Q: What is the target, and where does the binder sit?

A: It is a choline/ethanolamine kinase from Eumalacostraca, possibly a single domain. A 64-residue minibinder lays two helices over a site made of a hydrophobic helix face, its charged ends and a neighbouring strand.

Q: The target sequence is: MATSNTAVFLQDEITCEMRDRAYRICRDYLHGAWKLITPHEMVIKQISGGLSNLLYYCALPASNPPKATEPSEVLLRIYGQVHGEDALESVLAESVIFALLSERRLGPRLYGVFPGGRLEQFISSE

The starting binder is: PAFAALPSASSSARFAILLGQVEAIVAEPIEKSGLSPRSKRRLARLLEIAELIYEEFRREDRRR

Backbone model:
């Protein structure tokens, strides 16, 4: 099997606006160290892998590790622009299924759902 | 594995919060656009399924 499932690549420069948005989401939905860092300190990299979603890796800096049980790294998933009734139904169904699988420990942990995306466990394929 | 910032309590408490977040996602689009009757029924059915899942988590939590 090729190693294509392990690569985390920077495709584009992260804008200040995206960094600020990702920071606020992580601060609001996570605890501990995530509440203590500044937007500039947060590690953020875009992952190349989704066809319609934007995926961002977000992590605590080495200088400010987790204080308790919060994750040190997470996946930020931003849904692509999908208009109309199908988008609403898909978001609802996928979110309910994802939350169920997360609570059953059959999928990544779900940290929160917000308009336009969700915050979930980053799973390395190591 | 890491756990979310959601309360560390029961699965039903965490699921209820997540479900509320999901419902909030659809609230504004529904208010701002007129969904077809078909789409409204499908969304209602999905929410009903979510409530059944929530009740199952509640039963599990009560058995503890």
């Amino acid at each position: 099997m090729a190693t294509s499932n392990t690569a985390v690549f920077l495709q584009d420069e992260i804008t200040c606006e995206m960094r600020d948005r990702a920071y606020r989401i992580c601060r609001d939905y996570l605890h501990g160290a995530w509440k203590l860092i500044t937007p500039h300190e947060m590690v953020i990299k875009q992952i190349s892998g989704g066809l319609s979603n934007l995926l961002y890796y977000c992590a605590l800096p080495a200088s400010n590790p987790p204080k308790a049980t919060e994750p040190s790294e997470v996946l930020l998933r931003i849904y692509g622009q999908v208009h109309g009734e199908d988008a609403l139904e898909s978001v609802l169904a996928e979110s309910v299924i994802f939350a169920l699988l997360s609570e059953r420990r059959l999928g990544p942990r779900l940290y929160g759902v917000f308009p336009g995306g969700r915050l979930e466990q980053f799973i390395s394929s190591e | 594995p890491a756990f979310a910032a959601l309360p560390s309590a029961s699965s039903s408490a965490r699921f209820a919060i997540l479900l509320g977040q999901v419902e909030a996602i659809v609230a504004e689009p529904i208010e701002k656009s007129g969904l077809s009757p078909r789409s409204k029924r499908r969304l209602a059915r999905l929410l009903e399924i979510a409530e059944l899942i929530y009740e199952e988590f509640r039963r599990e939590d009560r058995r503890r």

What counts as an effect on binding?

A: Every binding effect and structure here is a computational prediction rather than a measurement. Each mutant is compared with the reference, the best binder so far.

Q: Binder Ala5 lies in a loop against target Tyr29, Leu30 and His31. Is binding predicted to be better with Ala5Pro?

A: Yes, better, and this mutant becomes the reference. Proline touches the same residues, so its ring may help by stiffening the loop.

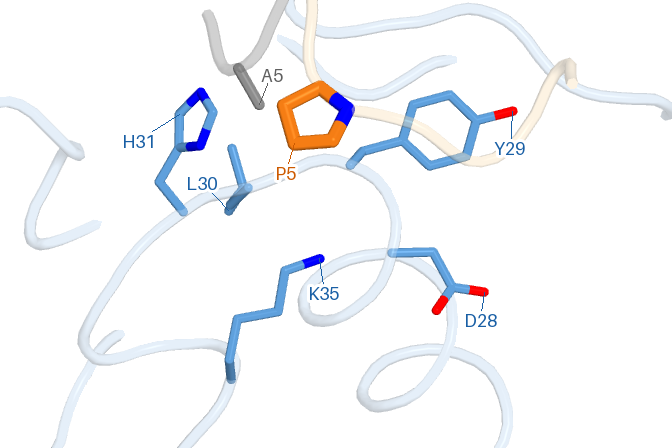
Ala5Pro, with the old side chain gray, the new one orange, and target residues including Tyr29, Leu30 and His31 blue. In every panel, a dashed line is a polar contact in that particular model; a bond that most other predictions lack is treated as absent in the text.

Q: Pro7, in the same loop, has no steady target contact. Does Pro7Tyr enhance predicted binding?

A: No, it greatly reduces it, leaving no reliable pose. Contacts don't explain this, though proline may shape the loop.

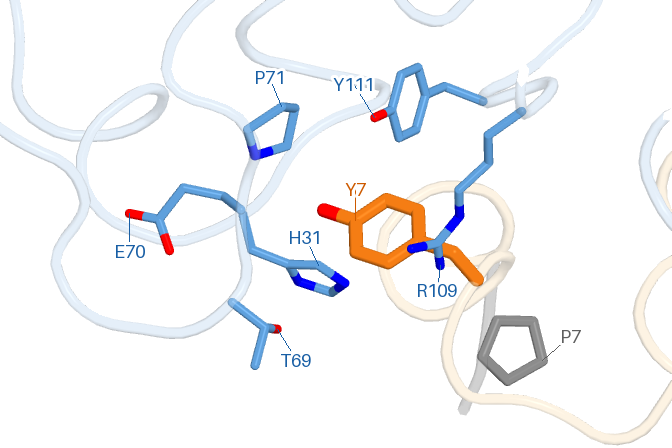
Pro7Tyr laid onto the earlier pose, near target His31, Thr69 and Tyr111.

Q: Arg14, on the binder's first helix, forms a salt bridge with target Glu103. Good or bad for binding: Arg14Lys?

A: Very bad in the prediction, and the binder's placement becomes uncertain. Lysine keeps the charge, so arginine's reach or broad hydrogen-bonding head probably matters.

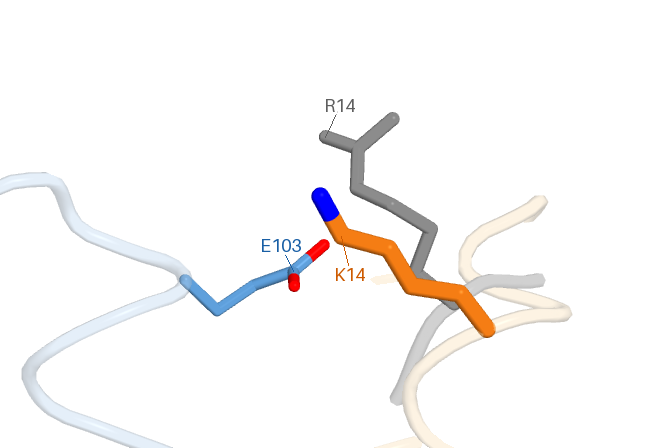
Arg14Lys beside target Glu103.

Q: Pro29, later in that helix, rests on target Leu88. Does Pro29Arg reduce predicted binding?

A: No, it increases it, and the replacement is kept. Arginine still meets Leu88, while binder Arg38 gains a salt bridge to target Asp86. Binder Ile25 and Leu46 gain packing, and Gln21 and Val22 lose some. Removing proline may let the helices settle differently.

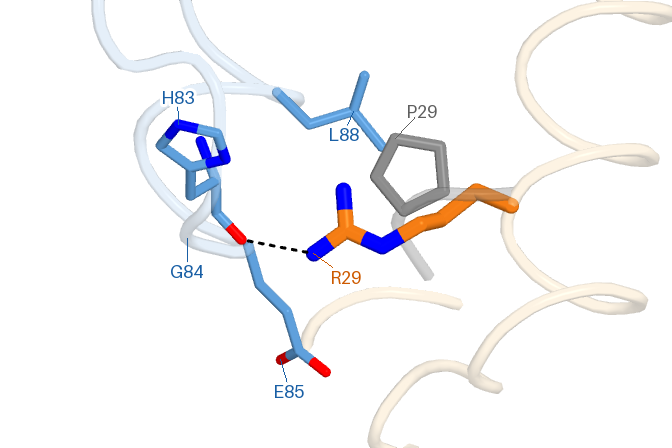
Pro29Arg near target Glu85 and Leu88.

Q: Binder Leu18, on the first helix, touches target Leu110. Should Leu18Met bind more tightly or more loosely than the reference?

A: Far more loosely, by prediction, with no dependable pose. Methionine is also hydrophobic, but may be too flexible here.

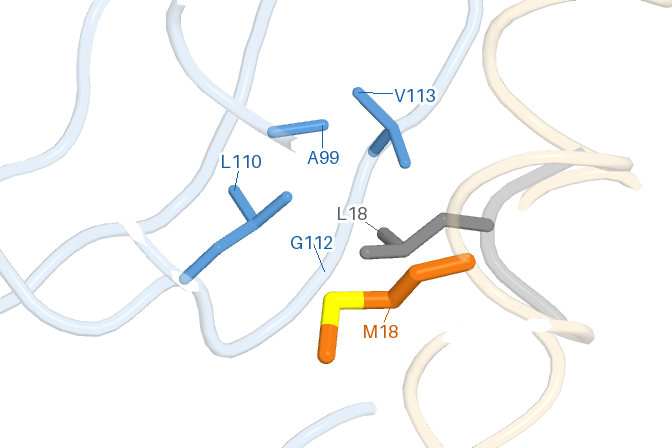
Leu18Met among target Ala99, Leu110 and Val113.

Q: Binder Phe15, a turn earlier, sits against target Ala99. Is binding expected to improve with Phe15Ser?

A: No, it is much worse, and no clear bound arrangement emerges. A small polar side chain probably suits this hydrophobic spot poorly.

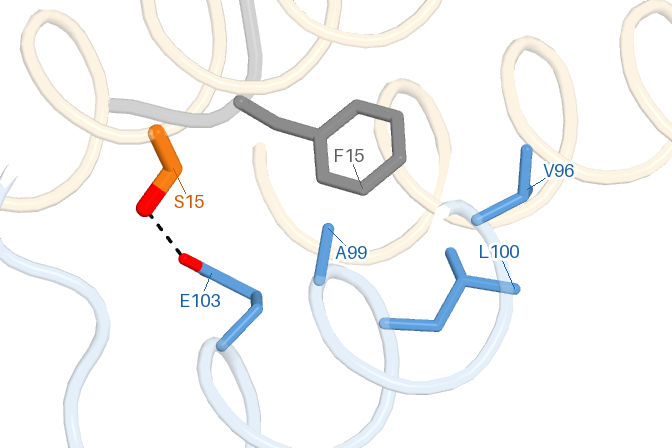
Phe15Ser near target Val96, Ala99 and Leu100.

Q: Returning to binder Leu18 and its contact with target Leu110, does Leu18Phe enhance binding?

A: Yes, it enhances predicted binding and joins the reference. The ring keeps Leu110 and adds target Ser95, Val96, Ala99 and Val113, apparently filling the space between helix and strand. The binder's opening loop also shifts its contacts, with Ala4 taking over from Pro5 on target Tyr29.

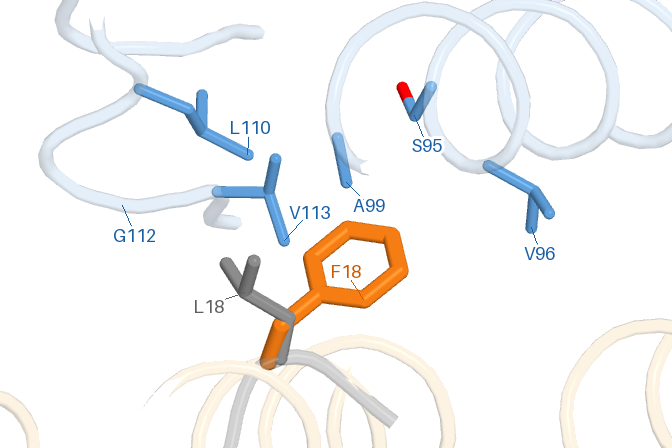
Leu18Phe among target Ser95, Val96, Ala99, Leu110 and Val113.

Q: Binder Phe3 touches target Asp28, binder Val26 grazes target Leu92, binder Glu28 meets target Pro115, and binder Ser39 hydrogen-bonds to target Glu85 and Glu89. Good or bad together: Phe3Pro, Val26Ile, Glu28His and Ser39Met?

A: Good for predicted binding, and all four carry forward. Pro3 only brushes target Asp28, Ile26 settles against Leu92, and His28 keeps Pro115. Met39 gives up the hydrogen bonds and lies along target Glu85, Asp86 and Glu89. Fuller packing may help, but no single replacement can take the credit.

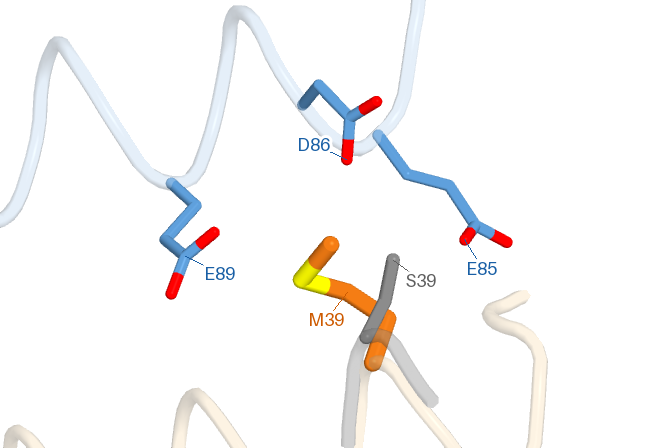
Ser39Met beside target Glu85, Asp86 and Glu89.

Q: Binder Val22, in the first helix, contacts target Leu92. Does Val22Ile reduce binding?

A: No, predicted binding holds, and the reference keeps valine. Isoleucine instead meets target Ser95 and Val96, while binder Phe18 loses both, along with target Val113. The two side chains may compete for space.

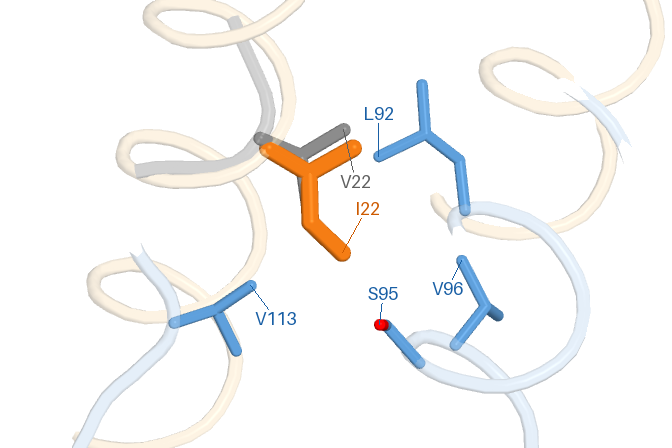
Val22Ile near target Leu92, Ser95 and Val96.

Q: Binder Ile26 also leans on target Leu92. Does the binder do better with Ile26Phe?

A: No, computed binding is far worse. The ring still reaches Leu92, but binder Val22 no longer does, suggesting that the bulk disturbs nearby packing.

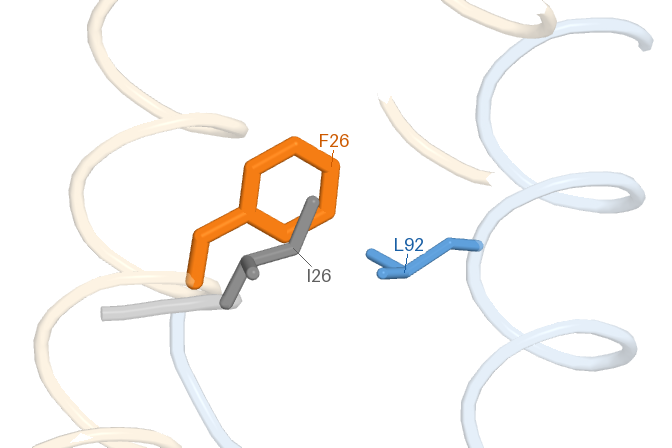
Ile26Phe beside target Leu92.

Q: Next door, binder Ile25 nestles among target Leu92, Val113, Phe114 and Pro115. Does Ile25Tyr enhance modelled binding?

A: No, it sharply reduces it. Tyrosine leaves those partners for target Tyr79, Val91 and Gly116, and hydrogen-bonds to the backbone of Gly80. It seems too large for the original niche, and the new contacts apparently don't compensate.

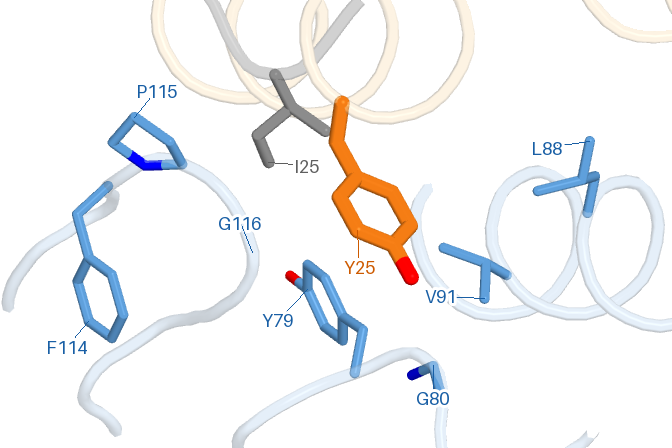
Ile25Tyr among target Tyr79, Gly80, Val91, Phe114 and Pro115.

Q: Arg42, on the binder's second helix, makes a salt bridge with target Glu89. Is Arg42Ile good or bad for binding?

A: Very bad, the prediction says, and the binder cannot be placed with confidence. Losing a positive charge beside this acidic patch is the likely cause.

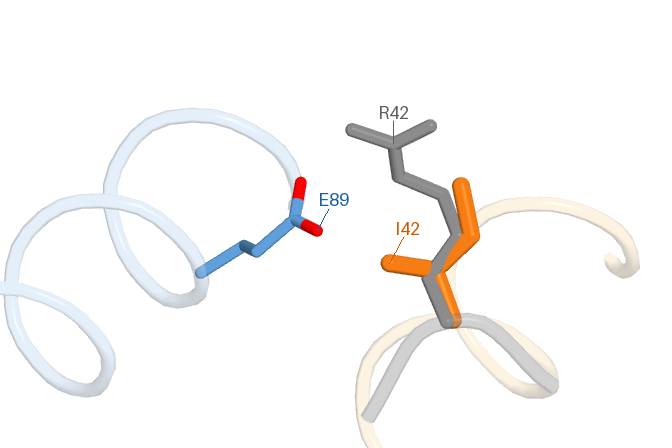
Arg42Ile laid onto the earlier pose, beside target Glu89.

Q: Binder Ser11, early in the first helix, hydrogen-bonds to target Glu103. Does Ser11Lys reduce binding?

A: No, binding is expected to hold, and serine stays. Lysine lies against Glu103 without that hydrogen bond and approaches target Arg104, so repulsion may offset any attraction.

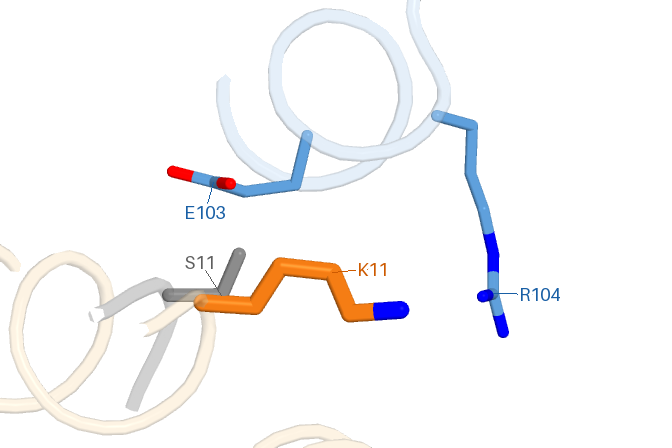
Ser11Lys near target Glu103 and Arg104.

Q: Binder Leu6, in the opening loop, just grazes target His31. Would Leu6Ile bind more tightly or more loosely?

A: Neither; it is predicted to bind about as well, and is not adopted. Isoleucine touches target Tyr111, perhaps swapping one peripheral contact for another.

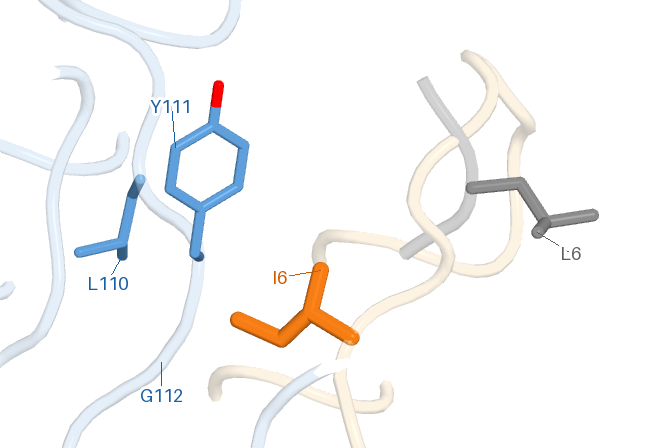
Leu6Ile near target Leu110, Tyr111 and Gly112, with the old binder laid onto the new pose.

Q: Binder Phe15 still rests on target Ala99. Is predicted binding better with Phe15Tyr?

A: No, far worse, with no trustworthy pose. Tyrosine keeps the ring, so its hydroxyl may be too polar or too cramped here. Together with the serine result, this suggests a need for a wholly nonpolar side chain.

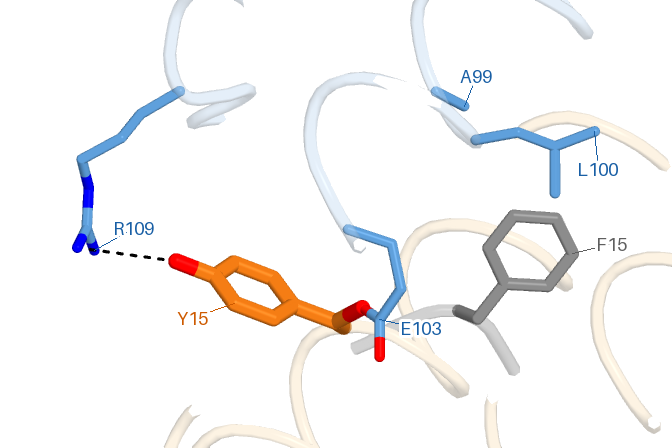
Phe15Tyr near target Ala99, Leu100 and Glu103.

Q: The backbone of binder Pro5 hydrogen-bonds to target His31. Binder His28 and Arg29 touch target Pro115 and Leu88 respectively, and binder Met39 spans target Glu85, Asp86 and Glu89. Does combining Pro5Ala, His28Glu, Arg29Pro and Met39Ser enhance binding?

A: No, predicted binding falls steeply and the pose is unresolved. These reversions undo two replacements that helped individually, at positions 5 and 29, but the loss cannot be assigned to any one change.

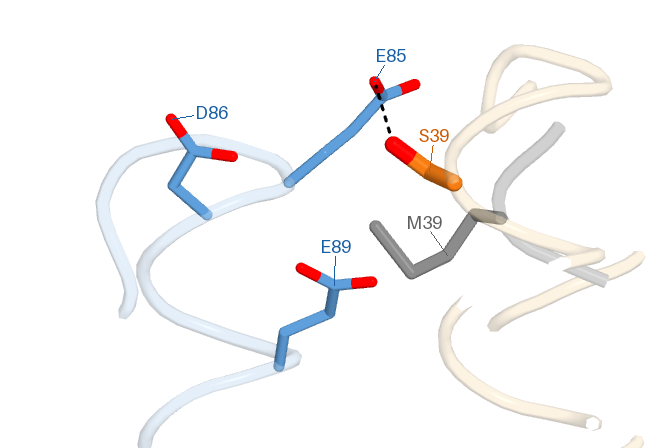
Met39Ser beside target Glu85, Asp86 and Glu89.

Q: Which design comes out best?

A: The one carrying Phe3Pro, Ala5Pro, Leu18Phe, Val26Ile, Glu28His, Pro29Arg and Ser39Met. It has a confidently modelled interface and is predicted to bind far better than the start.

Its sequence is: PAPAPLPSASSSARFAIFLGQVEAIIAHRIEKSGLSPRMKRRLARLLEIAELIYEEFRREDRRR

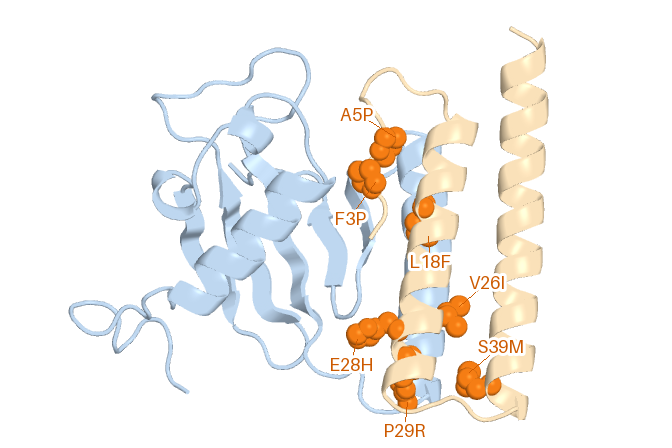
The final complex, with the target pale blue, the binder pale orange, and side chains that differ from the start as orange spheres.

Q: What does this target want from a binder?

A: The predictions favor a closely fitted hydrophobic centre. On the binder, that means phenylalanine at 15 over target Ala99, phenylalanine at 18 between the target's helix and strand, and branched aliphatic side chains at 22, 25 and 26 around target Leu92. Binder Leu46, Ala50, Ile53 and Phe57 extend the packing, though their alternatives are untested.

At the edges, they favor binder arginines at 14 and 42, paired with target Glu103 and Glu89. Proline suits binder loop positions 5 and 7, while arginine does better than proline at helical position 29. They argue against hydroxyl groups at 15, methionine at 18, aromatic bulk at 25 or 26, and giving up either of those paired arginines, even for lysine at 14.